User: The target is an acyl carrier protein from Nocardiopsis.

Target sequence: MTDSVDGVSELRAWLIEEVARRTATDPRRVDPALPFSALGLTSRGAAELTGALEVHMGRPVPTLLAWQYPSIDTLARHLVTGAHPAAAAGPAPAAGAPAEEPFRR

Starting minibinder: QPPPPLSRRARRKFKEQIRLIKAVQSGNLEIFESLSEAGKEVFRQQAADAREEAEEDGLLADYNA

All structures and outcomes here come from computer prediction, and none has been confirmed by experiment.

The binder's D49, in helix 3, touches target T42 and hydrogen-bonds to the side chain and backbone of target S43. What's the predicted binding outcome of D49T?

Model: No meaningful shift. Threonine only grazes S43, while the binder's Q17 and E53 gain hydrogen bonds to target S43 and the R44 backbone, which may compensate. The starting design stays.

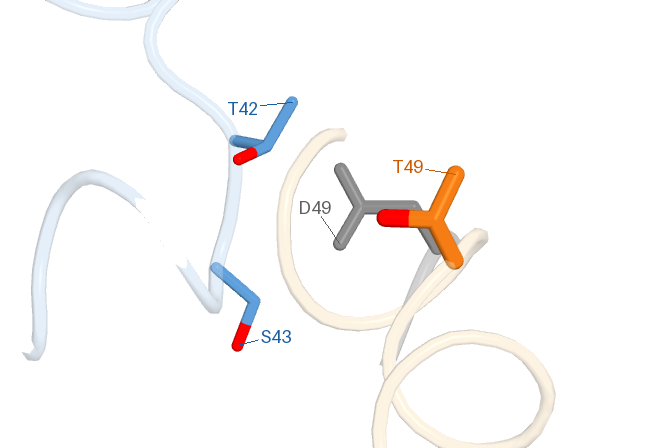
D49T beside target T42 and S43, with the old side chain gray, the new one orange and target residues blue. Here and below, any dashes link polar atoms that lie close in one sampled model; the text follows the consensus of the predictions, so the two can differ.

User: The binder's P4, in the opening loop, hydrogen-bonds through its backbone to target R44. What does P4Y do to the modelled strength of the complex?

Model: Nothing notable, so it is not kept. Tyrosine makes the same backbone bond, which suggests the side chain matters little here.

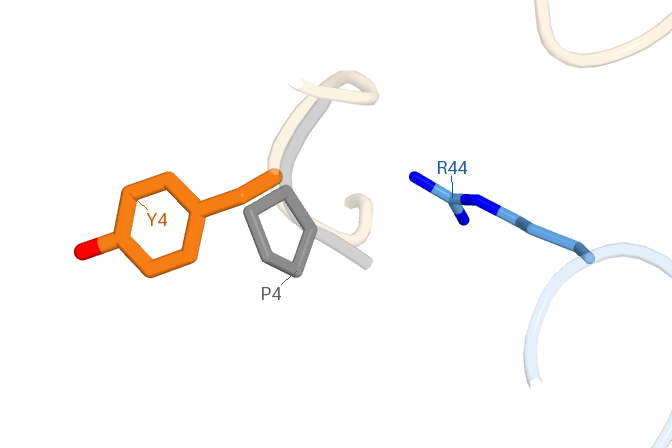
P4Y beside target R44.

User: Binder L6 touches target R44 and E48, and binder L35 touches W67 and Q68. In helix 3, V42 meets target P35, F36, S37 and W67, while Q46 meets S43 and hydrogen-bonds to W67. Is a variant with L6N, L35F, V42F and Q46T predicted to hold on as well as before?

Model: Yes, just as well, but it is not adopted. F35 adds target L64, F42 reaches L41, A46 and A66, and T46 keeps the bond to W67. N6 has no stable contact, and the binder's P3 and P4 let go of target R44. Gains and losses may cancel.

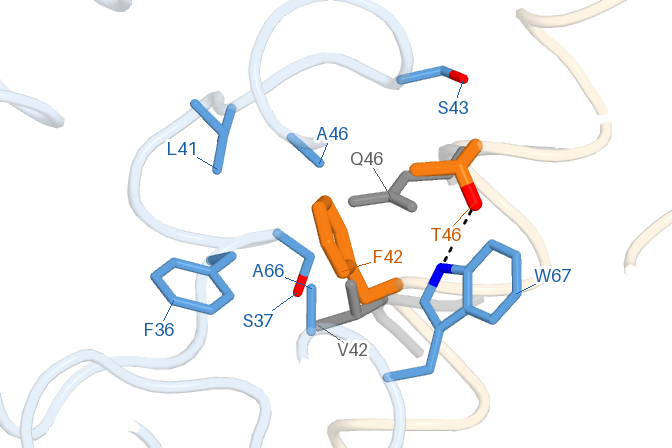
V42F and Q46T among target F36, S37, L41, S43, A46, A66 and W67.

User: The binder's A38, in helix 3, rests against target P35 and P70. What binding outcome is expected for A38V?

Model: No real shift, and alanine stays. Valine touches the same prolines, but binder V42 loses target P35, F36 and W67, so the extra bulk may just displace a neighbor.

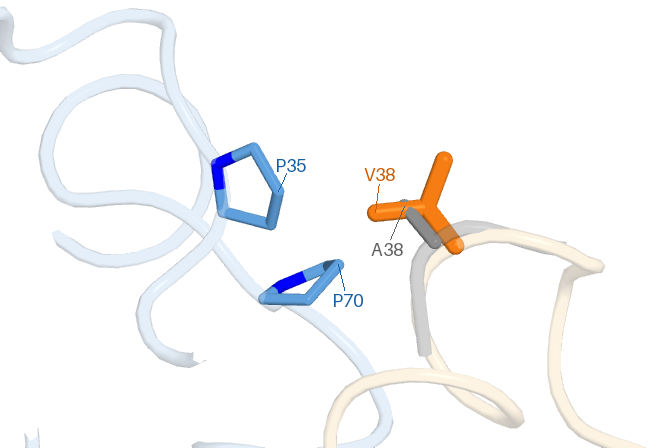
A38V beside target P35 and P70.

User: In binder helix 1, A10 touches target E48, F14 touches S43 and A47, and I21 touches W67. Binder A38 still lies by the prolines. What do A10G, F14Q, I21K and A38S together do to the predicted strength of the complex?

Model: They weaken it greatly and are dropped. The prediction finds no reliable binding arrangement, so there are no new contacts to read. Losing nonpolar side chains and putting glycine in a helix could both hurt, but no single mutation can be blamed.

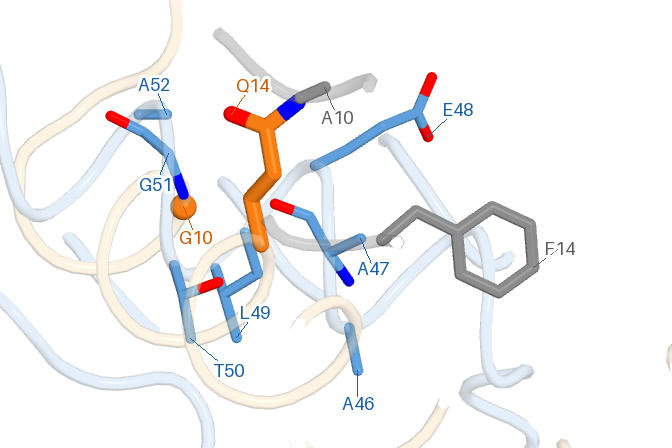
F14Q and A10G, with the variant laid onto the earlier design's pose, near target A46 through A52.

User: Binder Q17, in helix 1, touches target S43, while E30, in helix 2, has no lasting contact. Binder V42 and Q46 both meet target W67. With Q17M, E30P, V42T and Q46F, is the modelled hold as good as before?

Model: Yes, about the same, and the starting design remains. M17 adds target A46, A47 and W67. F46 spreads over L41, T42, S43, A46 and W67 but loses the hydrogen bond. T42 of the binder keeps only target W67, and P30 stays out of contact. The added packing may merely offset the losses.

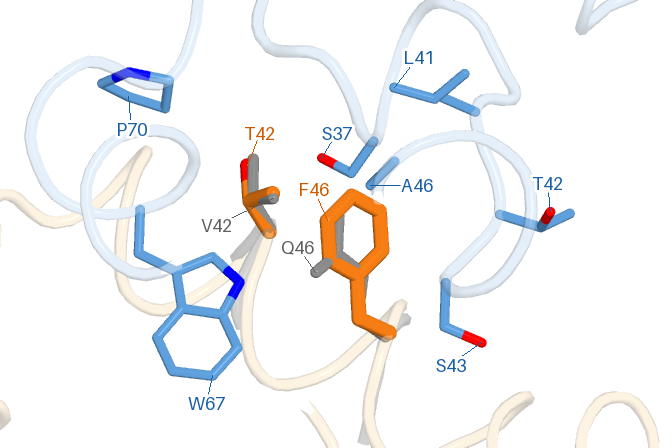
V42T and Q46F near target S37, L41, T42, S43, A46, W67 and P70.

User: The binder's E41, in helix 3, only brushes target S37. What's the predicted binding outcome of E41D?

Model: No meaningful shift, so it is left out. Aspartate also just brushes S37, as suits a position at the edge of the interface.

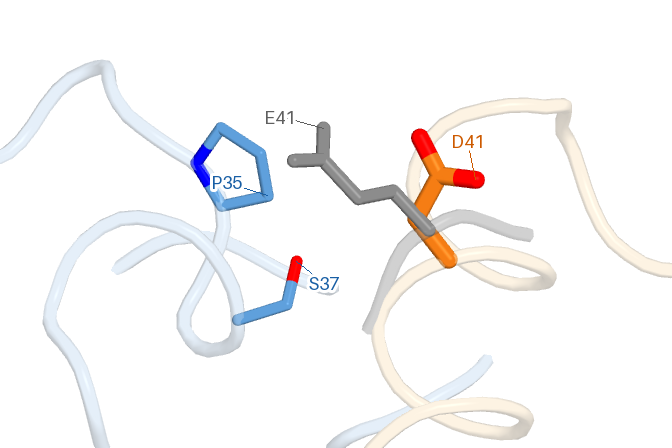
E41D near target P35 and S37.

User: And what does E41Y, replacing that same glancing glutamate, do to the computed strength of the complex?

Model: Nothing notable, and it is not kept. The ring lies against target P35, S37 and A38, while binder V42 loses target F36. Extra contact at this edge seems to count for little.

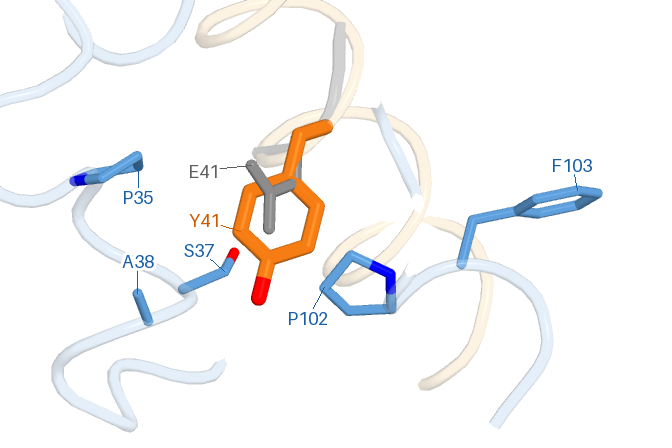
E41Y near target P35, S37 and A38, with the old binder laid onto the new pose.

User: Along binder helix 3, V42 touches target P35, F36, S37 and W67, Q45 touches S37, D49 bonds to S43, and A50 skims S43. Is the V42N, Q45Y, D49T, A50L variant expected to hold on as well?

Model: Yes, and even better, making it the best design so far. N42 hydrogen-bonds to the backbones of target F36, S37, A66 and P70, and to the S37 side chain. Y45 covers target S37, G40, L41 and T42. T49 and L50 make only light contact, and binder E53 gains a hydrogen bond to target T42. An amide pairing with exposed backbone and a ring covering a loop are plausible reasons, though neither is tested alone.

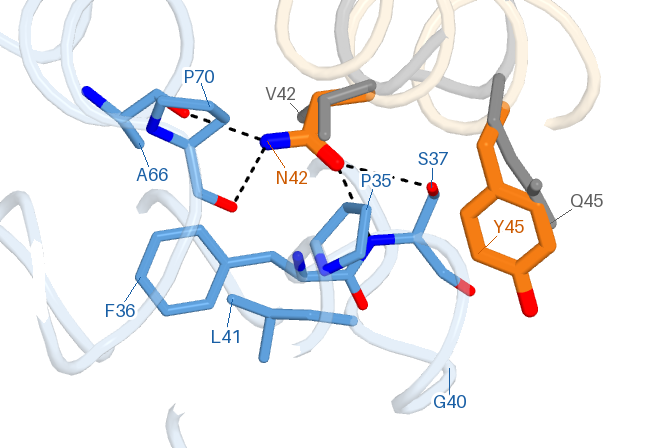
V42N and Q45Y among target P35, F36, S37, G40, L41, A66 and P70.

User: Binder E53, in helix 3, now hydrogen-bonds to target T42 and the backbones of S43 and R44. What binding outcome is predicted for E53D?

Model: A reduction, so glutamate stays. Aspartate bonds to S43 and the R44 backbone but loses T42 and the S43 backbone. These residues lie at the start of a target helix, where free backbone NH groups welcome a negative charge, and the shorter side chain probably reaches them less well.

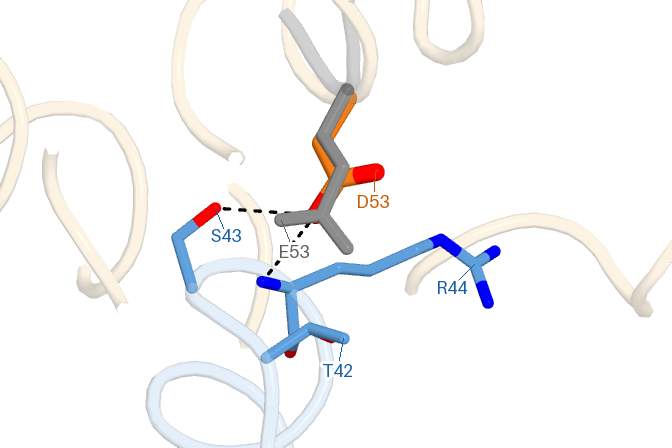
E53D beside target T42, S43 and R44, with the old binder laid onto the new pose.

User: Binder I21, in helix 1, sits against target W67. What does I21L do to the predicted strength of the complex?

Model: It weakens it and is discarded. Leucine still touches W67, but binder E16 loses its hydrogen bonds to target T63. Isoleucine's particular shape may help seat helix 1.

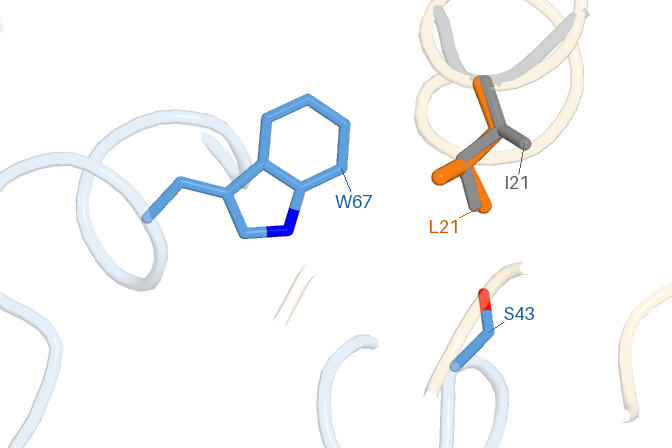
I21L near target S43 and W67, with the old binder laid onto the new pose.

User: Back at binder E53, with its bonds to target T42, S43 and R44, does the E53P variant hold on as well in the prediction?

Model: No, far less well, and it is rejected. Proline touches R44 but makes none of those hydrogen bonds. It may also distort helix 3, which could help explain why it fares worse than aspartate.

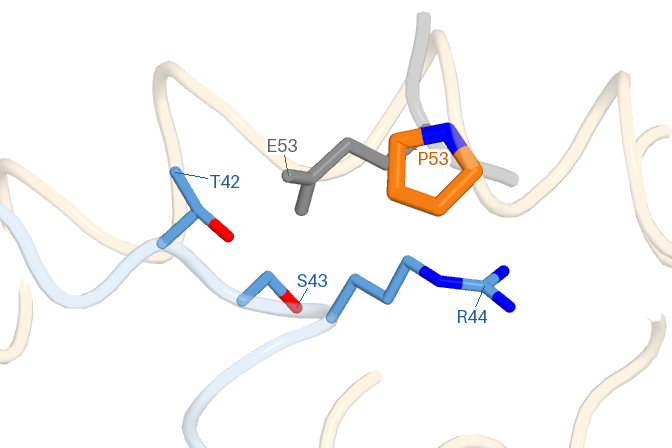
E53P beside target T42, S43 and R44.

User: Binder K13, in helix 1, touches target A47, G51 and T63, forms a salt bridge with E54 and hydrogen-bonds to the V61 backbone. What's the modelled binding outcome of K13Y?

Model: No meaningful shift, so lysine stays. Tyrosine lies along target A47, T50 and G51 and hydrogen-bonds to both E54 and the V61 backbone. A long side chain with a donor at its tip seems sufficient, even without charge.

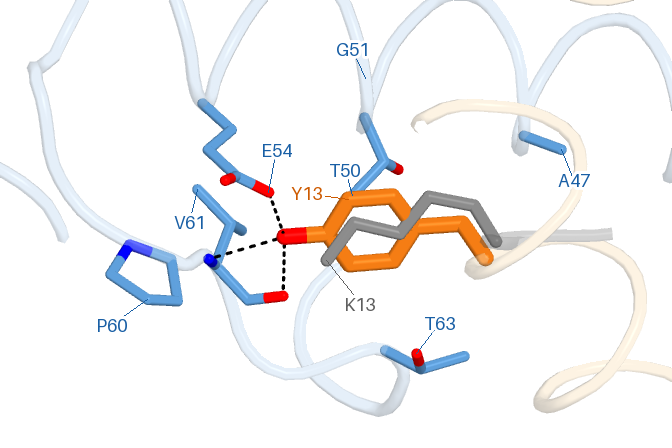
K13Y among target A47, T50, G51, E54, V61 and T63.

User: Binder P3 grazes target R44, L6 touches R44 and E48, and I21 touches W67. Binder Q46 meets target T42 and S43 and bonds to W67. What are P3D, L6I, I21M and Q46N expected to do to the strength of the complex?

Model: Weaken it, so none is carried forward. D3 has no stable contact, I6 and M21 keep their partners, and N46 still bonds to W67, adding a backbone bond to S43 but losing T42. Binder I31 loses target W67, and binder Y45 loses target T42. Replacing I21 is a suspect given I21L, but the cause is not isolated.

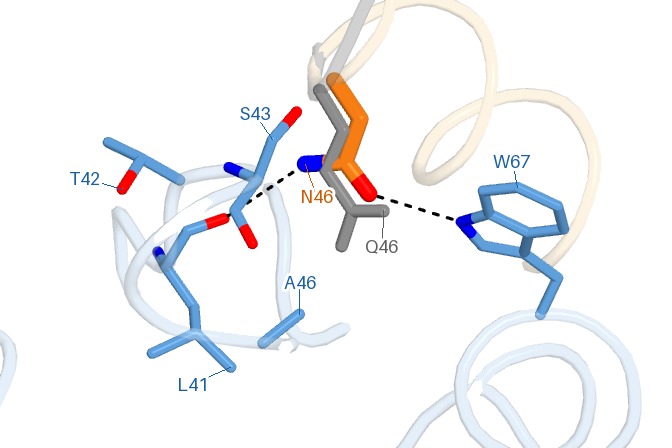
Q46N near target L41, T42, S43, A46 and W67.

User: Binder P5 and E41 skim target R44 and S37, respectively. Binder R9 touches target G51 and V55 and forms a salt bridge with E54, while binder E53 bonds to target T42, S43 and R44. Is a P5A, R9Y, E41Y, E53K variant predicted to hold on as well?

Model: No, much less well, and it is dropped. A5 still skims R44, and Y41 again meets target P35, S37 and A38. Y9 loses the salt bridge, and K53 merely touches T42. A positive charge by R44 and the helix start is a likely culprit, consistent with the other changes at 53, though R9Y may contribute.

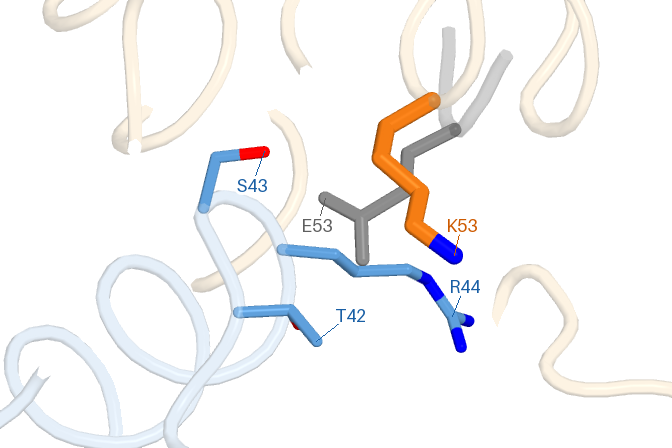
E53K beside target T42, S43 and R44.

User: Binder Q17 now hydrogen-bonds to target S43 and touches T63. What's the predicted binding outcome of Q17L?

Model: An improvement, giving a new best design so far. Leucine touches S43 and T63 and adds W67, while binder E53 picks up a hydrogen bond to S43. A nonpolar side chain probably suits this spot beside the tryptophan. Methionine also reached W67 with no net gain, but other mutations accompanied it.

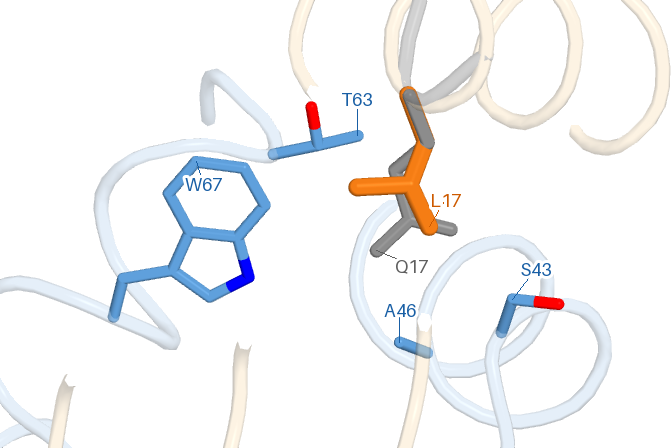
Q17L among target S43, A46, T63 and W67, with the old binder laid onto the new pose.

User: Binder D57, in helix 3, forms a salt bridge with target R44. What does D57Q do to the computed strength of the complex?

Model: It strengthens it and is kept. Glutamine only grazes R44, while binder R12 gains a salt bridge with target E54 and binder Q46 reaches target A46. These contacts don't clearly explain why giving up the original bridge helps.

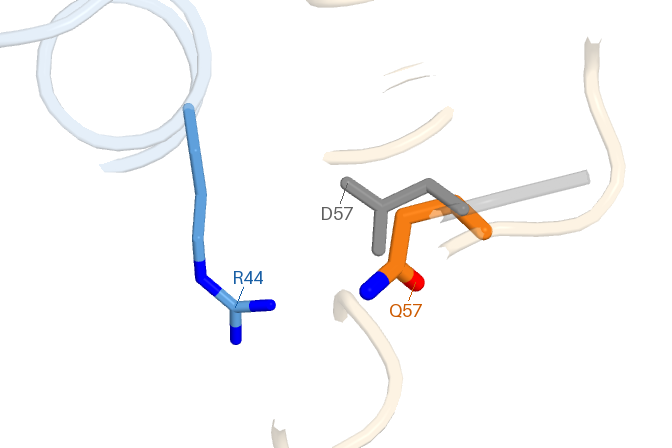
D57Q beside target R44.

User: Which design is best overall, and what does this target want from a binder?

Model: The best carries Q17L, V42N, Q45Y, D49T, A50L and D57Q. It is predicted to bind far better than the start, with a confidently modelled interface.

Final sequence: QPPPPLSRRARRKFKELIRLIKAVQSGNLEIFESLSEAGKENFRYQAATLREEAEEQGLLADYNA

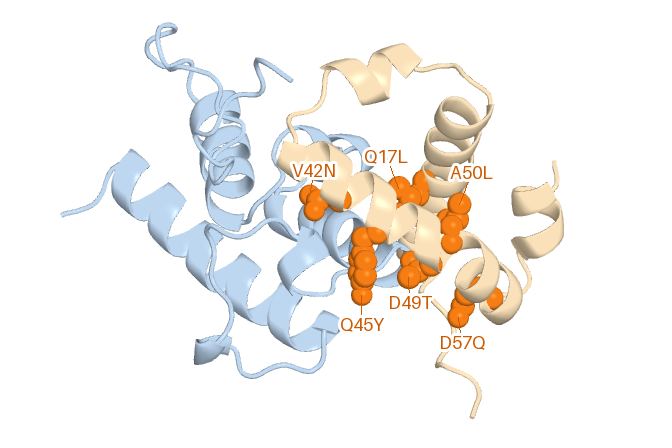
The final complex, with the target pale blue, the binder pale orange and side chains that differ from the start as orange spheres.

The predictions favor surrounding target W67 with nonpolar side chains, especially leucine at binder position 17 and isoleucine at 21, joined by L20, I31, L35 and F43. They also favor a binder glutamate at 53, long enough to bond with target T42, S43 and R44. As part of a combined change, they favor asparagine at 42 against exposed target backbone and tyrosine at 45 over the loop around target G40.

Along binder helix 1, the best design keeps F14 against target A47, E16 bonded to target T63, and R9, R12 and K13 paired with target E54, although tyrosine serves equally at 13. Binder positions 4, 41 and 49 tolerate the changes tried, and 57 does better with glutamine than with aspartate.

The predictions argue against shortening or removing the acidic side chain at 53, replacing I21 even with leucine, and stripping several nonpolar contacts at once. Extra bulk at 38 or 41 brings no predicted gain.